Nanobody design against a HicA family toxin

The target was a type II toxin-antitoxin system HicA family toxin from unclassified Coleofasciculus, possibly a single domain of it.

Target sequence: MKVREVIKLIEEDGWYLARTRGSHRQFKHPTKSGLVTIAGKPSDDASTWHLKQHNDASSTQGTQGRRRRRVMRYAIVIEKLESNYSAYVPDLPGCVATGATLEEMEQQIKEAIAFHWDGLREEGLPIPEPTTLCEYVETC

Starting nanobody, numbered sequentially along the chain: DVQLQESGGGLVQAGGSLRLSCAASGSIDSLPYIGWWRQAPGKEREFVARILNGEDIFLADSVKGRFTISIDSAENTLALQMNRLKPEDTAVYYCFAVLDDGYWGQGTQVTVSS

Folding the sequences together gives this model.
Amino acid sequence: MKVREVIKLIEEDGWYLARTRGSHRQFKHPTKSGLVTIAGKPSDDASTWHLKQHNDASSTQGTQGRRRRRVMRYAIVIEKLESNYSAYVPDLPGCVATGATLEEMEQQIKEAIAFHWDGLREEGLPIPEPTTLCEYVETC
Amino acid sequence: DVQLQESGGGLVQAGGSLRLSCAASGSIDSLPYIGWWRQAPGKEREFVARILNGEDIFLADSVKGRFTISIDSAENTLALQMNRLKPEDTAVYYCFAVLDDGYWGQGTQVTVSS
């Protein structure tokens, strides 16, 4: 599904574009809690399944007990799609980005996280703790 | 900061046409997002049509083939041409634009009588 089609899908569900920062778009809903942040070219491919998670009010757990700095570290999941990469943030429902290369993808999702975090603060919404861990396991 | 002023609403019989206009305070051609939303009595505000990055037009399925959205660069206005109007098109129509932030117009009433 193209980024432009994802935007269409959430617009039909009542989400309206509230702010932009470069290629980053932040949407609000008049009656639903949370934010949707979408970064990338309208022609890029993106998966929509992680956008459904932004309605959850559940808490998550992670490695926060070892943090002594103000820096927040969120796990990201990167998918290689047909024409580009797409990424989402398990602990920040509704935060997604696309990029043509892994380097671009990492920069895009980093900026999307910062923009999403700023939006949550401005709306007075709770900022989820980064509690998700990702691991690789070998198979035989 | 973007200021939006709508005009062209009114009462029209079913099957008729109306043209809505939205004047913007800044250059409309430079806006990343501008469009129209509507709100019928007792319903949530719903998407009608928008222009993304000055060229990507999208209309809601309920208005496709009947409504046309366009920018008049010379007048610095956004237009919504509404044809084949139905009673279910009755709503307050809002101009909406996004630059660094989102800006709404005051709304203009469109009433379609059967």

All structures and binding effects described here were computed, not measured in a laboratory.

The first mutant was Leu52Trp/Val98Trp. Leu52, in CDR2, lay against the target's Pro42, and Val98, in CDR3, against its Leu17 and Arg19. The variant was dropped, with far worse predicted binding. No reliable bound arrangement emerged, perhaps because at least one tryptophan was too bulky.

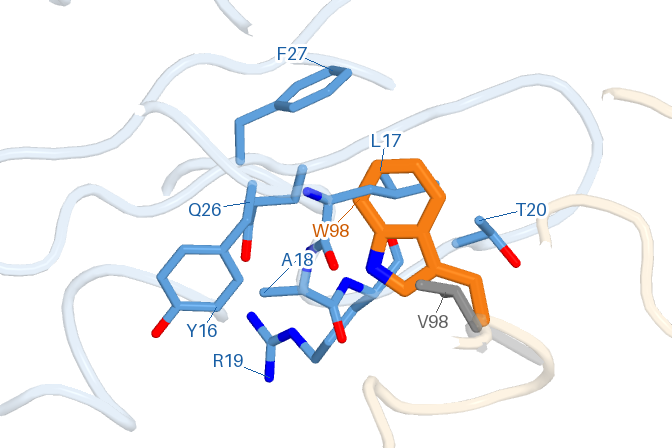
Val98Trp laid onto the earlier design's pose near target Leu17 and Arg19, with the old side chain gray, the new one orange and target residues blue. Each close-up shows one of several predicted models, with close polar atoms joined by dashes; only those that persist from model to model count as bonds in the text.

Leu52Pro/Gly102Arg replaced the same leucine and a CDR3 glycine whose backbone hydrogen-bonded to that of target Ala18. It probably left the binder holding the target far less tightly. The model could not place it confidently. Proline restricts a backbone and glycine frees one, so either swap may have distorted its loop.

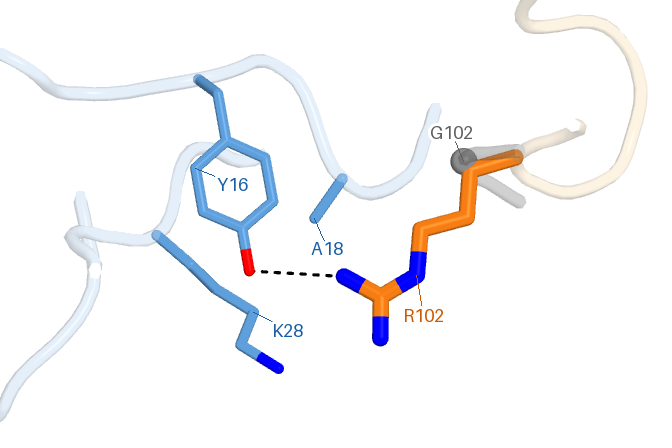
Gly102Arg with target Tyr16, Ala18 and Lys28.

Pro32Asn/Leu99Ile changed a CDR1 proline that grazed target Thr20 and a CDR3 leucine with a backbone hydrogen bond to it. Predicted affinity rose, and this mutant became the current lead. Both positions kept their contacts, but Asp100 gained a backbone pairing with target Thr20 and Arg50 packed against target Glu11, while Val98 left target Arg19. The loops may have settled better along the target's strand.

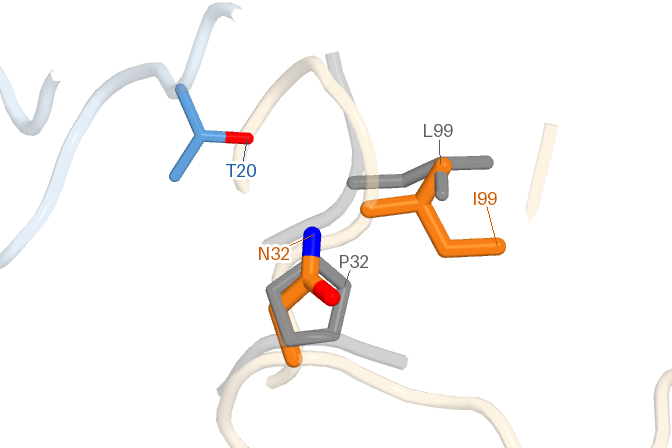
Leu99Ile and Pro32Asn with target Thr20.

In Phe58Leu/Asp100Asn, the CDR2 phenylalanine had rested on the target's helix at Lys8 and Glu12, and the aspartate had paired with its Thr20 backbone. The predicted outcome was a loss of affinity. Asn100 kept the pairing, but Leu58 reached only Lys8, which the binder's Lys64 now approached. Reduced packing and like-charge repulsion may have mattered in this background.

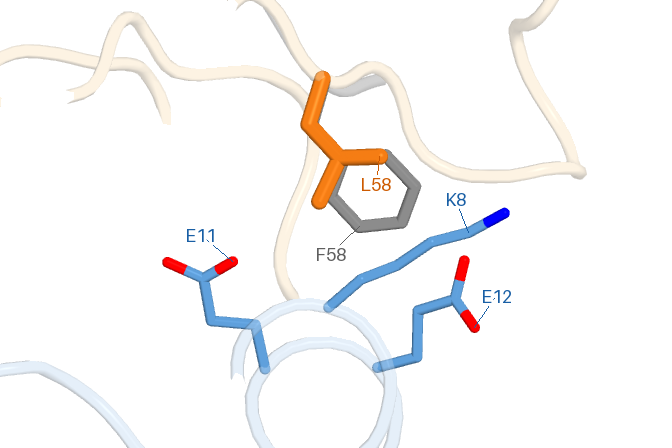
Phe58Leu with target Lys8, Glu11 and Glu12.

Asn53His/Phe58Leu/Ile99Leu combined that phenylalanine swap with changes to a CDR2 asparagine that skimmed target Pro42 and the isoleucine whose backbone bonded to target Thr20. The modelled complex seemed more loosely bound. His53 hydrogen-bonded to target Arg25, Leu99 kept the backbone bond, and Val98 regained target Arg19. However, Leu58 again missed target Glu12 and Lys64 again neared target Lys8, which may have outweighed those gains.

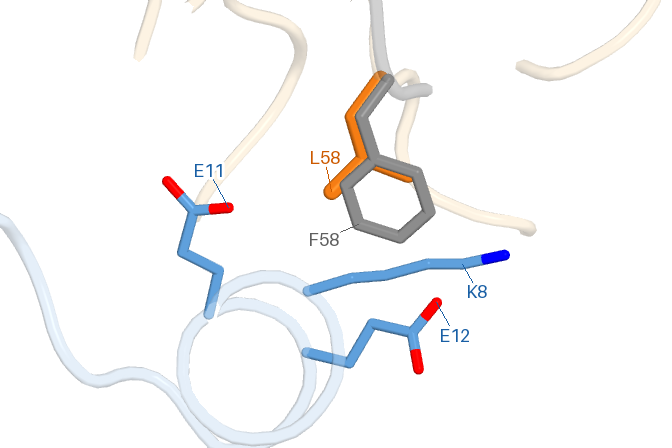
Phe58Leu beside the target's Lys8, Glu11 and Glu12.

Arg50Trp/Phe96Val replaced a CDR2 arginine salt-bridged to target Glu11 and a CDR3 phenylalanine lying on target Tyr16 and Leu17. Predicted binding was far worse, and the variant was dropped. It had no dependable pose. Tryptophan removed the charge pairing and valine offered less reach, either of which could have contributed.

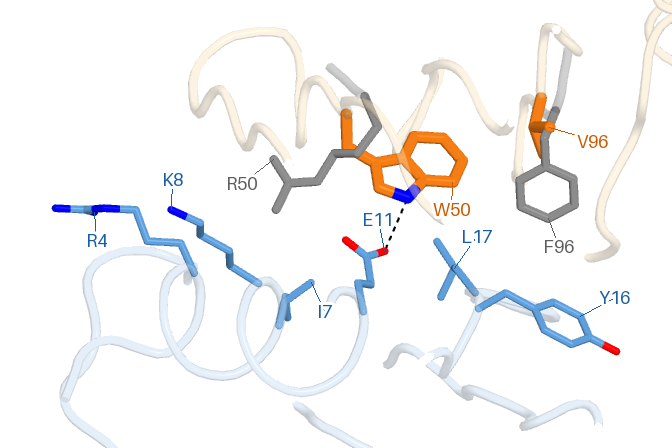
Arg50Trp and Phe96Val with target Glu11, Tyr16 and Leu17.

Arg50Trp/Phe58Trp/Phe96Tyr altered those two positions along with the phenylalanine on target Lys8 and Glu12. The binder probably held the target much less tightly. Again its placement was uncertain, and the larger rings may have crowded the interface.

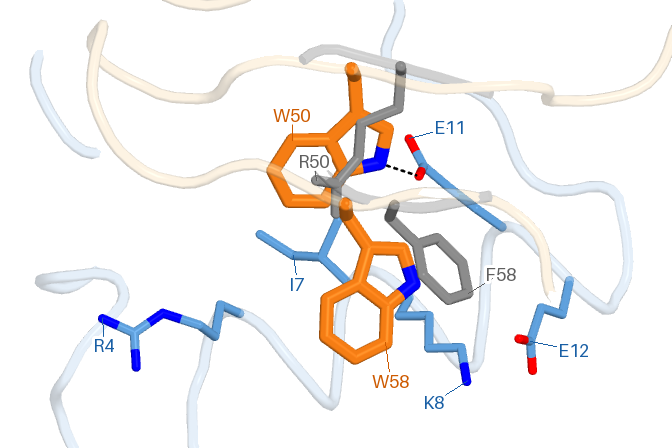
Arg50Trp and Phe58Trp with target Lys8, Glu11 and Glu12.

Tyr33Ser/Asp56Glu/Phe96Ile came next. Tyr33, in CDR1, hydrogen-bonded to target Glu11 and packed on it and Leu17. Asp56, in CDR2, formed a salt bridge with target Arg4, and Phe96 covered target Tyr16 and Leu17. With these swaps, affinity was expected to fall steeply. No trustworthy pose resulted, plausibly because both aromatic rings on Leu17 were gone.

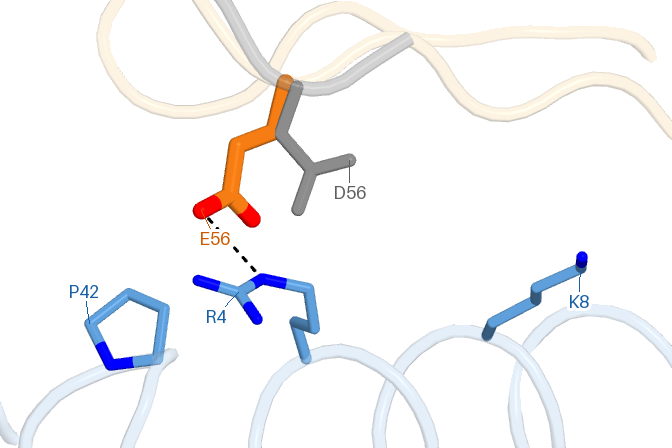
Asp56Glu with target Arg4, Lys8 and Pro42.

Asp56Asn/Phe96Met/Val98Ala changed the partner of target Arg4, the ring on target Tyr16 and Leu17, and the valine on Leu17. The prediction was a large loss of affinity. Asn56 merely packed on Arg4, and Met96 and Ala98 touched only Leu17. Glu44 and Arg50 also lost packing on target Thr31 and Glu11, respectively. The interface appeared to have thinned without gaining anything in return.

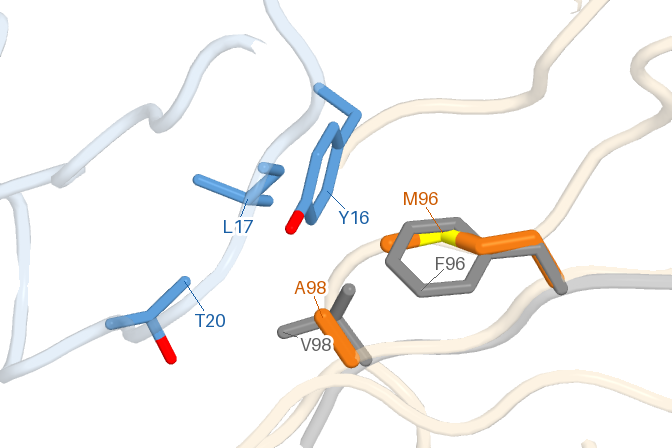
Phe96Met and Val98Ala with target Tyr16, Leu17 and Thr20.

Arg50His/Asn53Asp/Phe96His replaced the salt bridge to target Glu11, the asparagine near target Pro42 and the ring on target Tyr16 and Leu17. The modelled complex seemed more tightly bound, making this the current lead. His50 hydrogen-bonded to Glu11, His96 bonded to the Leu17 backbone, and Asp53 formed a salt bridge with target Arg25. Trp37, Leu52 and Asp56 added packing, though Phe58 left target Glu12 and Ile99 lost its bond to target Thr20. Well-matched polar partners likely helped, but no swap could be credited alone.

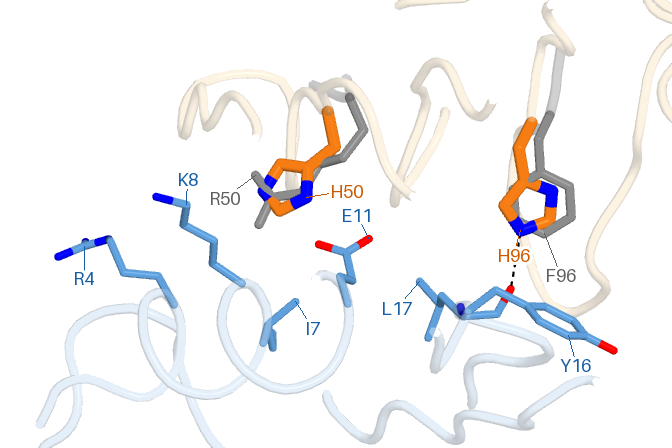
Arg50His and Phe96His with target Glu11, Tyr16 and Leu17.

His50Arg/His96Phe/Val98Gly reverted the histidines bonded to target Glu11 and Leu17 and removed the side chain resting on target Leu17 and Arg19. This variant was dropped, its predicted binding far worse. The pose shifted. Arg50 regained its salt bridge and Phe96 packed on target Leu17 and Thr20, but Gly98 held no lasting contact. Asn32 lost a hydrogen bond to Thr20, and Trp37 left target Glu11 and Gly14. The histidines, the valine or both may have been keeping the binder seated.

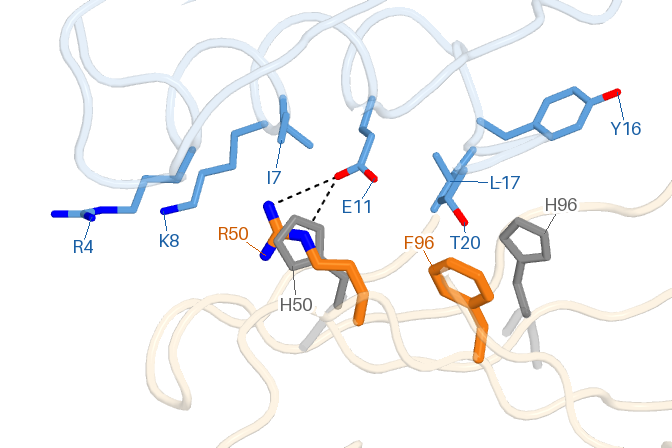
His50Arg and His96Phe with target Glu11, Leu17 and Thr20.

Asn32Asp/Asp56Tyr/Ile99Arg changed the asparagine bonded to target Thr20, the aspartate salt-bridged to target Arg4, and an isoleucine that now only brushed Thr20. It probably left the binder holding more tightly, and it became the current lead. Asp32 kept the hydrogen bond, and both it and Val98 now packed on Thr20, while Arg99 stayed peripheral. Tyr56 lay against Arg4 and target Pro42, so broader packing may have more than repaid the lost salt bridge.

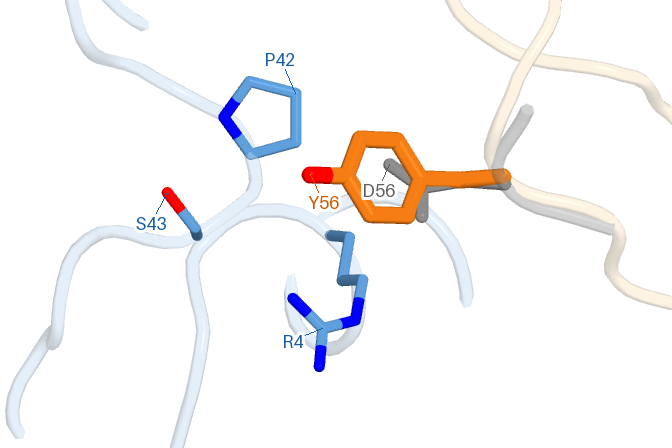
Asp56Tyr with target Arg4, Pro42 and Ser43.

In Phe58Leu/Asp100Tyr/Asp101Arg, the old residues respectively touched target Lys8, bonded through the backbone to target Thr20, and skirted target Ala18 and Arg19. Affinity was expected to hold about steady, so the current lead stayed. Leu58 packed on target Arg4 and Lys8, and Tyr100 kept the backbone bonds. Arg101 formed a salt bridge with target Glu122 but sat near the like-charged Arg19, and these effects may have offset each other. Leu58 was tolerated here, possibly because the lead had no Glu12 packing left to lose.

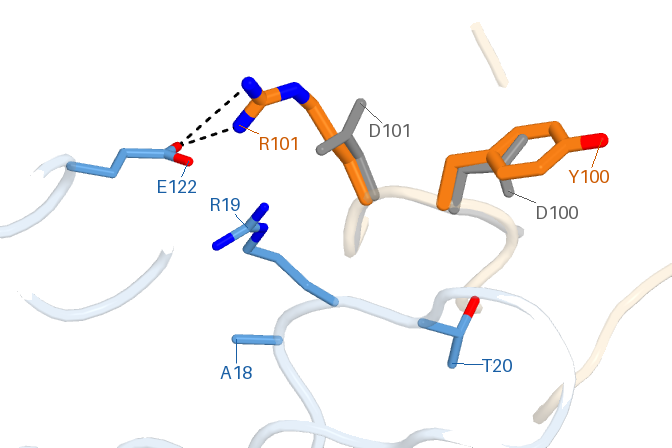
Asp100Tyr and Asp101Arg with target Arg19, Thr20 and Glu122.

Tyr33Leu/Tyr56Trp/Val98Asp replaced the tyrosine on target Glu11 and Leu17, the tyrosine on target Arg4 and Pro42, and the valine on target Leu17, Arg19 and Thr20. The computed result was a loss of affinity. The binder adopted a different pose, with Leu33 just reaching target Ile7, Trp56 on target Lys8 and Asp98 salt-bridged to target Arg25. That bridge apparently could not replace the original contacts.

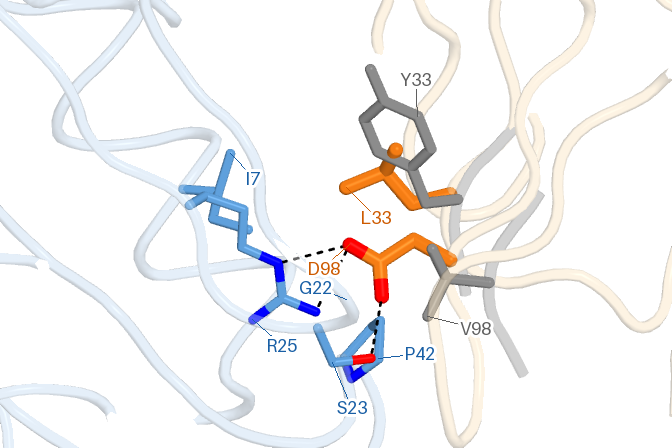
Val98Asp and Tyr33Leu near target Ile7 and Arg25, with the old binder laid onto the new pose.

Leu59Arg/Asp100Leu/Gly102Arg changed a CDR2 leucine at the edge of target Glu12 and the residues paired with the backbones of target Thr20 and Ala18. The modelled complex seemed far more loosely bound. The backbone bonds survived and Arg59 made only glancing contact, while Leu52 left target Arg25. Arg102 packed on Ala18 but approached target Lys28. Repulsion there may have contributed, though the contacts did not fully explain so large a drop.

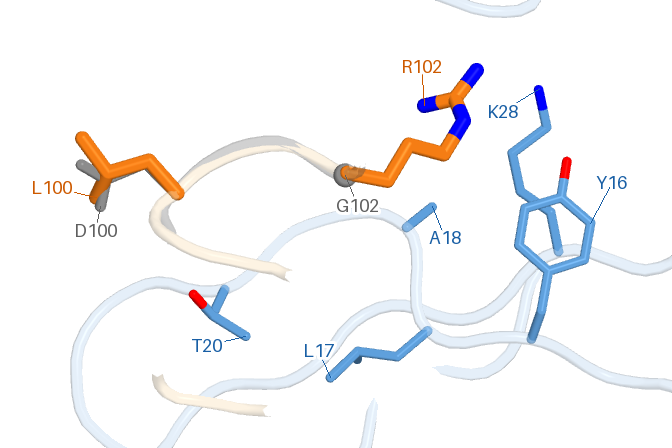
Gly102Arg and Asp100Leu with target Ala18, Thr20 and Lys28.

The best design overall was the Asn32Asp/Asp56Tyr/Ile99Arg mutant, which differed from the start by Pro32Asp/Arg50His/Asn53Asp/Asp56Tyr/Phe96His/Leu99Arg. Its interface was confidently modelled, and its predicted binding was far better than the starting nanobody's.

Final sequence: DVQLQESGGGLVQAGGSLRLSCAASGSIDSLDYIGWWRQAPGKEREFVAHILDGEYIFLADSVKGRFTISIDSAENTLALQMNRLKPEDTAVYYCHAVRDDGYWGQGTQVTVSS

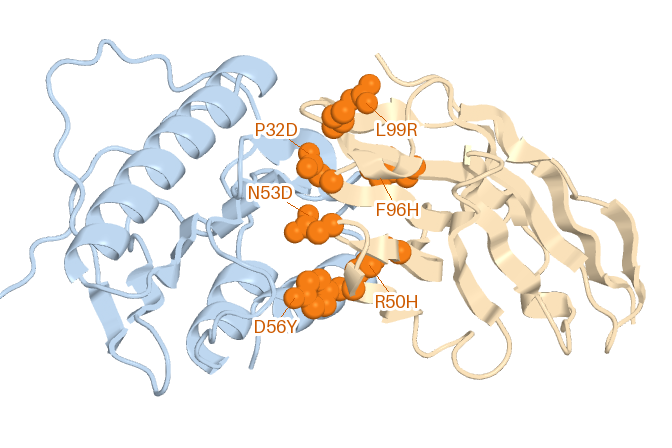
The whole final complex, with the target pale blue, the binder pale orange and side chains that differ from the start as orange spheres.

The predictions favored a binder spanning the target's helix around Glu11 and its strand from Tyr16 to Thr20. On the helix, Tyr33 and His50 supplied hydrogen bonds to Glu11, with framework Trp37 and Phe47 packing around it. Along the strand, His96 bonded to the backbone, Val98 provided compact hydrophobic packing, Asp32 engaged Thr20, and positions 100 and 102 paired backbone to backbone, with position 100 keeping its bonds through varied side chains. The favored designs also placed an acid at 53 against target Arg25 and a tyrosine at 56 across target Arg4 and Pro42.

The predictions disfavored mutants with tryptophan at 50, arginine at 102, or replacements for Tyr33, Leu52 or Val98, and generally those bringing a positive charge close to target Lys8 or Lys28. Every swap was tested in combination, so these preferences for individual positions remained inferences.